# Editing a nanobody against the toxin ParE1/3/4

The target is toxin ParE1/3/4 from Desulfovibrionaceae: MAKVVLSPEAIEDILSIHQYILERDGFAQAEAILQRLENKVYSLEKLSLRGKFPDELLDFGNSKIREIQEAPWRIFYYPEKDTIFVLAVLDGRRSMADLLLERLME

The starting binder is a nanobody: QVQLQESGGGLVQPGGSLRLSCAASGTIFGSYLMGWYRQAPGKERELVASIYSDGKAQYAESVEGRFTISRDNVKNTLYLQMNSLKPEDTAMYYCRDRTTNSWGQGTQVTVSS

Computed backbone of the complex, before any changes:
């Protein structure tokens, strides 16, 4: 079973989503969204190879970064040995190629 | 990986108080979000309280004003002070480090006359 590790940037992505929903819709809704995101992120322990390669990275020769979705958010990660590194949790309407490549280089 | 161990549960009369502790084997100083959850028999596990790395806390409506979550980074311990306990608070209580998805084994709280 793979170990899931969230990058500092992915943690901040999740916290930003939670805070946004908390201010707009209150605690119950924000917690429900956070639980959905966490469940999806930690599902990668067993299901990491089911994610697709992001369309934005096709032109850059990506064979490493995969994504899964918890609509409207996209969860970007890459497997390495027995660890799954989560790079980002982002709104799916944004172009993400530069951001993802920057986070991968860190 | 952080290992978590809860303590402080027990039998208490309605209106009474208990303080739960969650001792960590590693540091919780860098954990961005920790929480206490509870599960009554036959029910789904639910979040009771959460605390961010900066000390800000959030509570489920059913316990707000009665429960207080806190953390002591020096002792690597998460606490839940439970006051004005009601029979509805009867459950197994678990601590969780949400940064690592680590869970404790749980401590039973039973509120009955």
């Amino acid at each position: 079973m793979a170990k899931v590790v969230l990058s500092p940037e992915a943690i901040e992505d999740i916290l930003s989503i939670h805070q946004y929903i908390l201010e707009r819709d209150g605690f119950a809704q924000a917690e429900a969204i956070l639980q959905r995101l966490e469940n999806k992120v930690y599902s990668l322990e067993k299901l990491s190879l089911r994610g697709k390669f992001p369309d934005e990275l096709l032109d850059f020769g990506n064979s490493k970064i995969r994504e899964i979705q918890e609509a409207p958010w996209r969860i970007f990660y890459y497997p390495e040995k027995d660890t799954i590194f989560v790079l980002a949790v982002l709104d799916g309407r944004r172009s993400m190629a530069d951001l993802l490549l920057e986070r991968l280089m860190e | 990986q952080v290992q978590l161990q809860e303590s402080g549960g027990g039998l208490v009369q309605p209106g009474g108080s208990l303080r739960l502790s969650c001792a960590a084997s590693g540091t919780i100083f860098g954990s961005y979000l920790m929480g206490w959850y509870r599960q009554a028999p036959g029910k789904e596990r639910e979040l009771v309280a959460s605390i961010y790395s900066d000390g800000k806390a959030q509570y489920a409506e059913s316990v707000e004003g009665r429960f207080t979550i806190s953390r002591d980074n020096v002792k690597n311990t998460l606490y839940l002070q439970m006051n004005s306990l009601k029979p509805e608070d009867t459950a197994m209580y678990y601590c969780r480090d949400r940064t690592t998805n680590s869970w404790g084994q749980g401590t039973q709280v039973t509120v009955s006359s």

The site is mostly helical. It includes the target's nonpolar I11, I14, L15, F27 and L34, its acidic E31 and E38, and the rings of H18 and Y42. The nanobody meets it with all three binding loops (CDR1, CDR2 and CDR3) and framework residue L47. Numbering runs sequentially along each chain, without an antibody scheme.

Every structure and outcome here is computed, and nothing is measured. Each round edits the best design so far and is compared with it.

## Round 1

Problem: What does R to N at position 98, in CDR3, do?

Solution: The edit is computed to be unfavorable. R98 forms salt bridges with target E31 and E38, packs against L34 and E38, and hydrogen-bonds through its backbone to Y42. Short, neutral asparagine cannot form those bridges, which may explain why no reliable pose emerges.

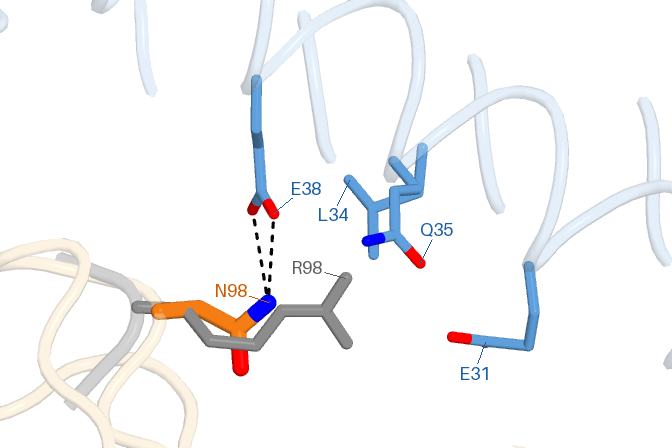
R to N at position 98 near target E31, L34, Q35 and E38, with the old side chain gray, the new one orange and target residues blue. These views use one predicted model apiece and draw its polar contacts as dashes; only those that persist from model to model count as bonds in the text.

## Round 2

Problem: How does R to W at position 98 fare?

Solution: Tryptophan is computed to be unfavorable, and the binder's placement becomes uncertain. Its ring offers packing surface but no positive charge for the target's glutamates, so bulk apparently cannot replace arginine.

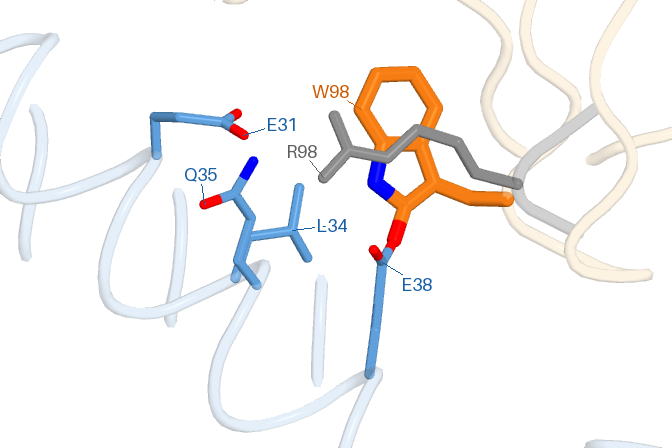
R to W at position 98, with target E31, L34, Q35 and E38.

## Round 3

Problem: What follows from Y to F at position 32, in CDR1?

Solution: The change is computed to be unfavorable. Y32 rests against target I11 and L15, while the variant has no dependable pose. Phenylalanine keeps the ring, suggesting that the hydroxyl matters, though these packing contacts do not show why.

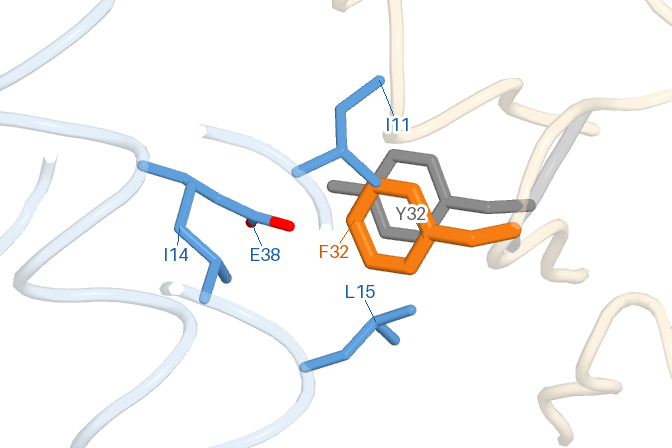
Y to F at position 32, with target I11, I14, L15 and E38.

## Round 4

Problem: What is the effect of Y to L at position 52, in CDR2?

Solution: Leucine is computed to be unfavorable, leaving the docking unresolved. Y52 both packs against and hydrogen-bonds to target H18. Leucine has neither a flat ring nor a hydroxyl, so it probably suits histidine less well.

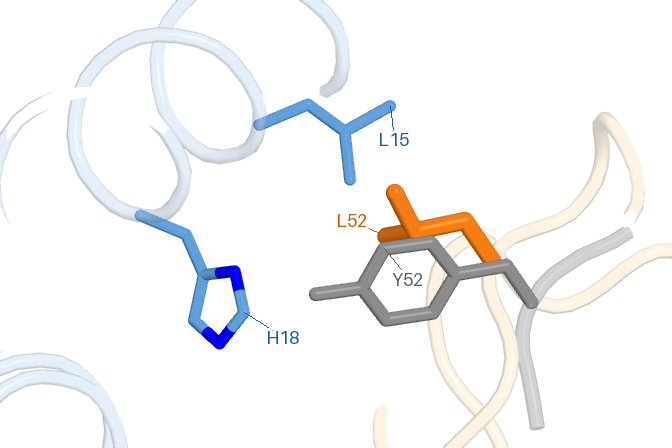
Y to L at position 52, with target L15 and H18.

## Round 5

Problem: How do Y to V at position 59, in CDR2, and R to T at position 98 fare together?

Solution: The pair is computed to be unfavorable and yields no trustworthy pose. Y59 only grazes target F27, whereas R98 bridges E31 and E38. Losing the charge is a plausible cause, but the edits' effects cannot be separated.

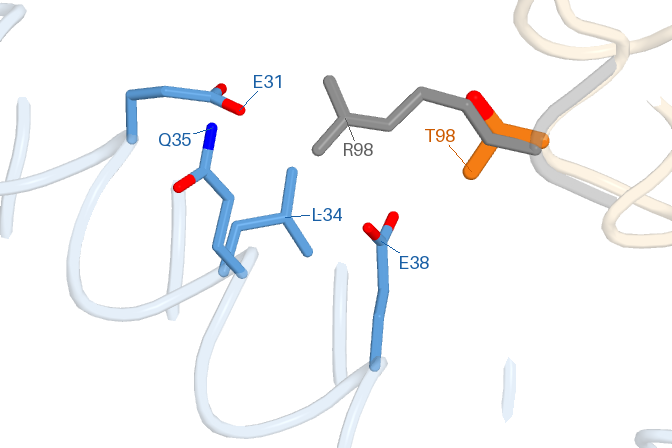
R to T at position 98, with the variant laid onto the earlier pose beside target E31, L34, Q35 and E38.

## Round 6

Problem: What happens with T to R at position 100, in CDR3?

Solution: This substitution is computed to be unfavorable. T100 only brushes target Y42, and with arginine the binder cannot be placed reliably. So light a contact does not explain the result.

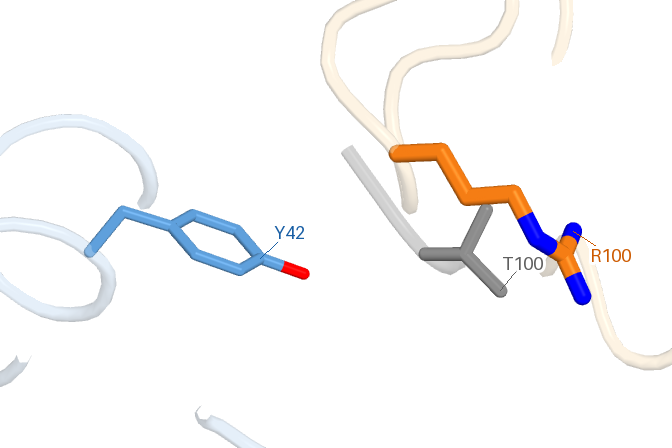
T to R at position 100, with target Y42.

## Round 7

Problem: What does Y in place of R at position 96, in CDR3, do?

Solution: R to Y is computed to be unfavorable, with no convincing arrangement of the complex. R96 forms a salt bridge with target E38. Tyrosine can donate a hydrogen bond but lacks the charge that this partner likely needs.

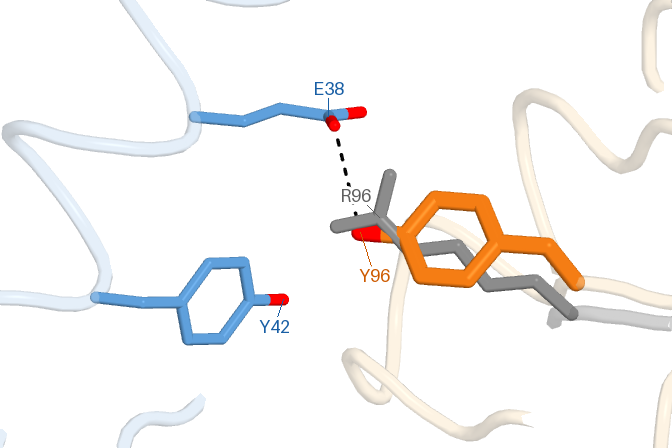
R to Y at position 96, with target E38 and Y42.

## Round 8

Problem: What comes of pairing L to M at position 33, in CDR1, with R to N at position 96?

Solution: Together they are computed to be unfavorable, and the pose is in doubt. L33 hardly reaches target L34, while R96 pairs with E38. Removing that charge may be responsible, although methionine could contribute.

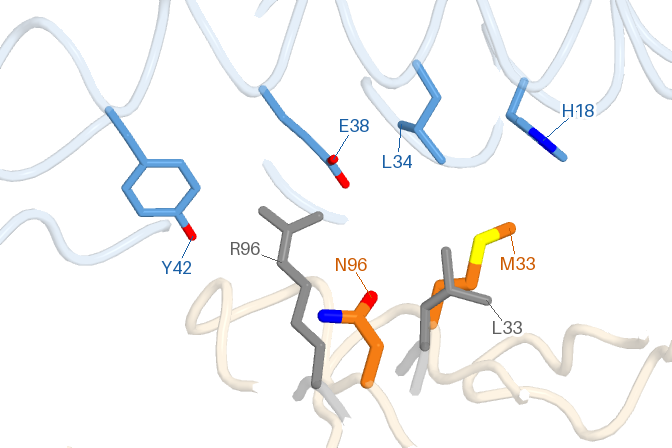
L to M at position 33 and R to N at position 96, with target H18, L34, E38 and Y42.

## Round 9

Problem: How does Y to F at position 32 combine with R to L at position 98?

Solution: The combination is computed to be unfavorable, giving no credible pose. It removes the hydroxyl from the ring beside target I11 and L15, and the charge facing E31 and E38. Either loss could matter, and leucine's own effect is not isolated.

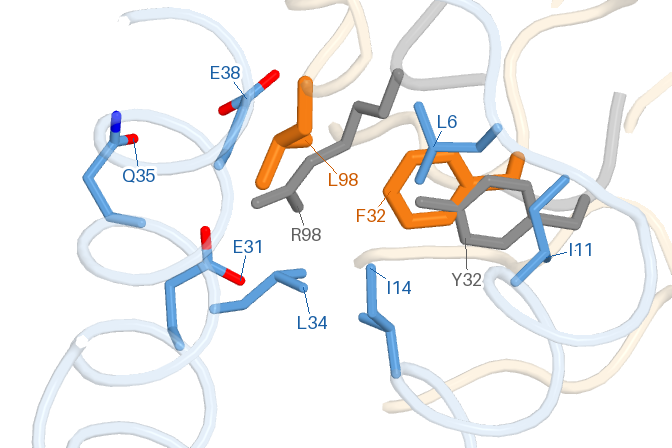
Y to F at position 32 and R to L at position 98, with target L6, I11, I14, E31, L34, Q35 and E38.

## Round 10

Problem: What is the result of Q to G at position 58, in CDR2?

Solution: Glycine is computed to be favorable and is carried forward. Q58 packs against target F27, which G58 scarcely touches. Less contact does not itself explain the gain; perhaps removing a polar side chain lets the nonpolar ring settle more comfortably.

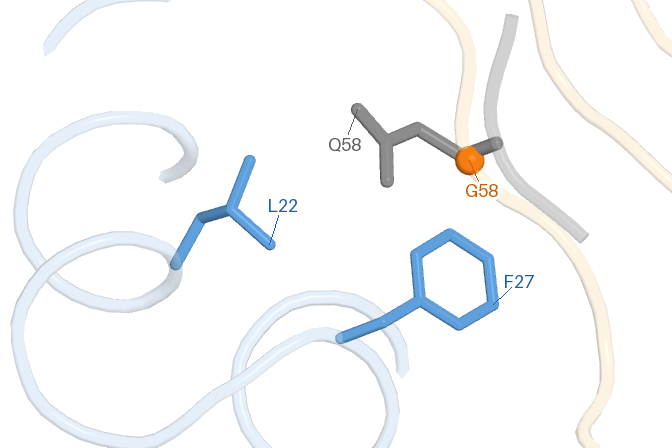
Q to G at position 58, with target L22 and F27.

## Round 11

Problem: How does the design respond to R to K at position 98?

Solution: Lysine is computed to be strongly unfavorable, with no reliable placement. R98 still bridges target E31 and E38 and packs against L34. Lysine keeps the charge, so arginine's longer reach and broad guanidinium group probably matter for engaging both glutamates.

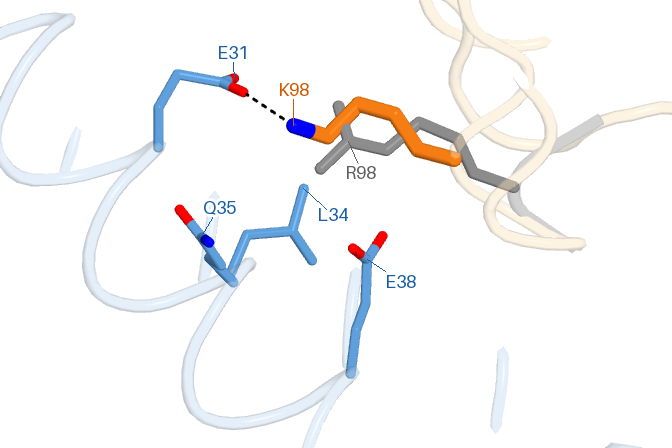
R to K at position 98, with target E31, L34, Q35 and E38.

## Round 12

Problem: What does N to D at position 101, in CDR3, bring?

Solution: The swap is computed to be unfavorable and leaves the pose uncertain. N101 lies against target Y42. Aspartate is similar in size but negative, which may suit this acidic part of the target poorly.

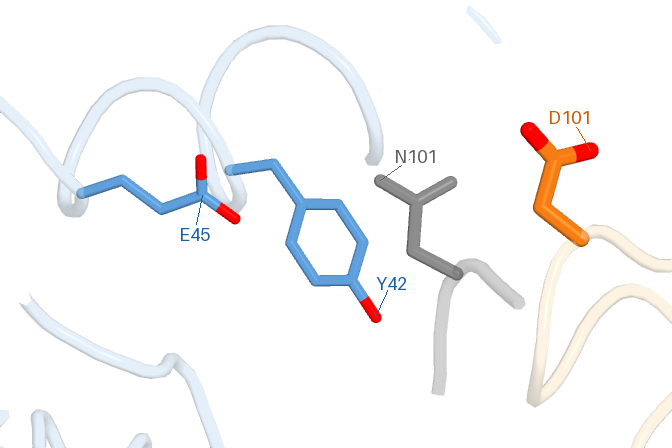
N to D at position 101, with target Y42 and E45.

## Round 13

Problem: What follows from S to E at position 31, in CDR1, with S to P at position 53, in CDR2?

Solution: The pair is computed to be favorable, and both edits are kept. Neither serine has a steady contact. Now binder E31 grazes target I11, and P53 packs against L15. Binder Y32 also gains packing on target I14, and binder L33 on L15. Better coverage of this nonpolar patch may explain the gain, but neither edit can be credited alone.

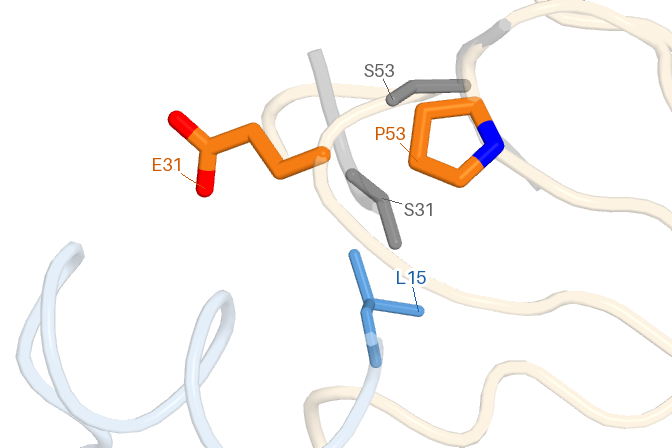
S to E at position 31 and S to P at position 53, with target L15.

## Round 14

Problem: What happens with F to S at position 29, in CDR1?

Solution: Serine is computed to be strongly favorable and joins the best design so far. Neither side chain steadily contacts the target, and binder L33 and Y52 both lose packing on target L15. The contacts do not explain the gain, which might come from a change in loop shape.

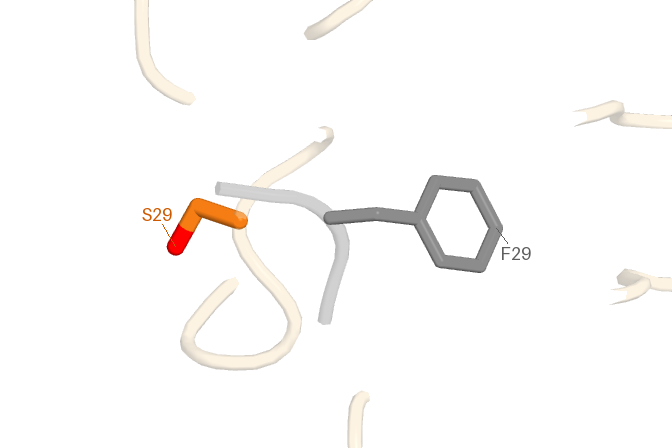
F to S at position 29, with no target residue close enough to draw.

## Round 15

Problem: How do S to G at position 50, in CDR2, and T to P at position 100 fare?

Solution: These edits are computed to be strongly unfavorable. Position 50 trades a faint contact with target E31 for one with F27, and position 100 leaves Y42. Binder L33 gains packing on target H18, while binder Y52 packs on Q19 and hydrogen-bonds to its backbone. However, R96 loses its salt bridge to target E38, and R98 and T99 lose their backbone bonds to Y42. The new contacts apparently cannot make up for CDR3's losses, though neither edit is isolated.

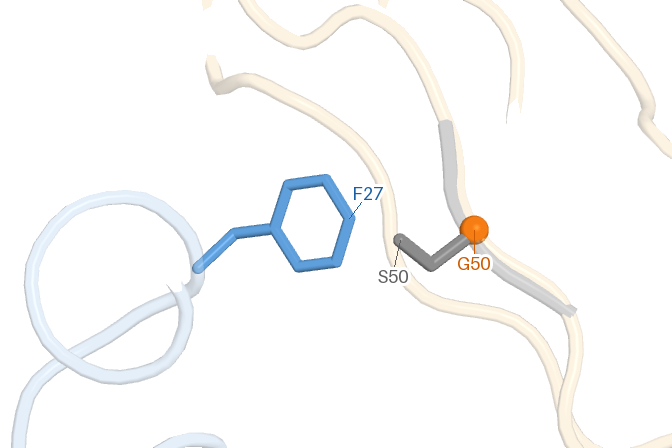
S to G at position 50, with the old binder laid onto the new pose beside target F27.

## Round 16

Problem: What does R to Y at position 96 do in the best design so far?

Solution: Here it is computed to be strongly unfavorable, again without a dependable pose. The salt bridge to target E38 appears to remain important despite the edits in the other loops.

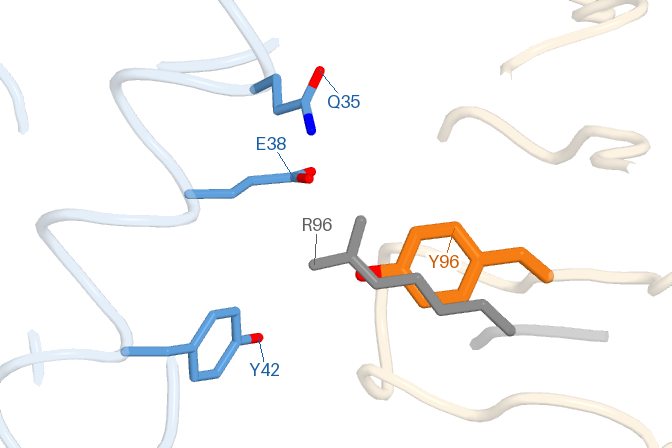
R to Y at position 96, with target Q35, E38 and Y42.

## Round 17

Problem: What is the effect of T to N at position 99, in CDR3?

Solution: The edit is computed to be roughly neutral, so threonine stays. Both residues hydrogen-bond to target Y42 through their backbone, which probably makes the side chain less important.

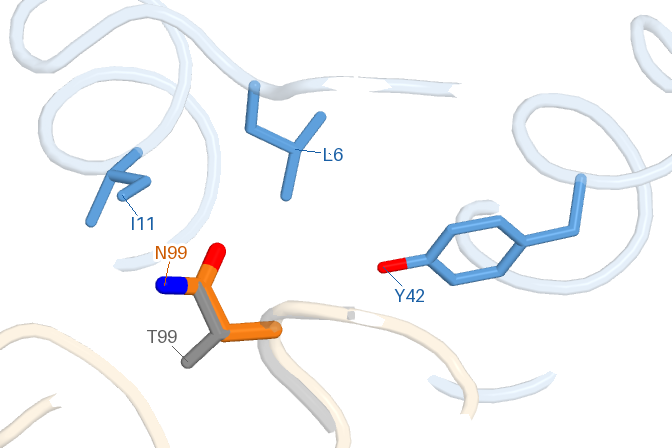
T to N at position 99, with target L6, I11 and Y42.

## What the predictions favor

The best design overall comes from round 14: QVQLQESGGGLVQPGGSLRLSCAASGTISGEYLMGWYRQAPGKERELVASIYPDGKAGYAESVEGRFTISRDNVKNTLYLQMNSLKPEDTAMYYCRDRTTNSWGQGTQVTVSS

It carries F to S at position 29, S to E at position 31, S to P at position 53 and Q to G at position 58. It is computed to be far more favorable than the start, with a moderately confident interface.

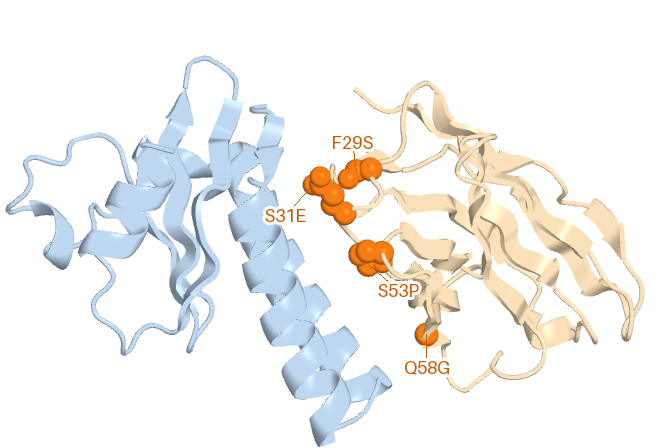
The final complex, with the target pale blue, the binder pale orange and side chains that differ from the start as orange spheres.

The predictions favor arginine at binder positions 96 and 98, with R96 facing target E38 and R98 bridging E31 and E38. The backbone at positions 98 and 99 bonds to target Y42, against which neutral N101 packs.

Tyrosines supply both packing and hydrogen bonds. In the final design, Y32 covers target I11, I14 and L15 and bonds to E38, while Y52 bonds to H18 and packs on H18 and F27. Binder P53 meets target L15, and binder L47, never varied, lies against target F27 and E31. Small residues are favored at positions 29 and 58.

The predictions argue against replacing either arginine, even with lysine at 98, and against phenylalanine at 32, leucine at 52, arginine at 100 or aspartate at 101. They also disfavor combining glycine at 50 with proline at 100, which loosens CDR3's modelled hold on target E38 and Y42.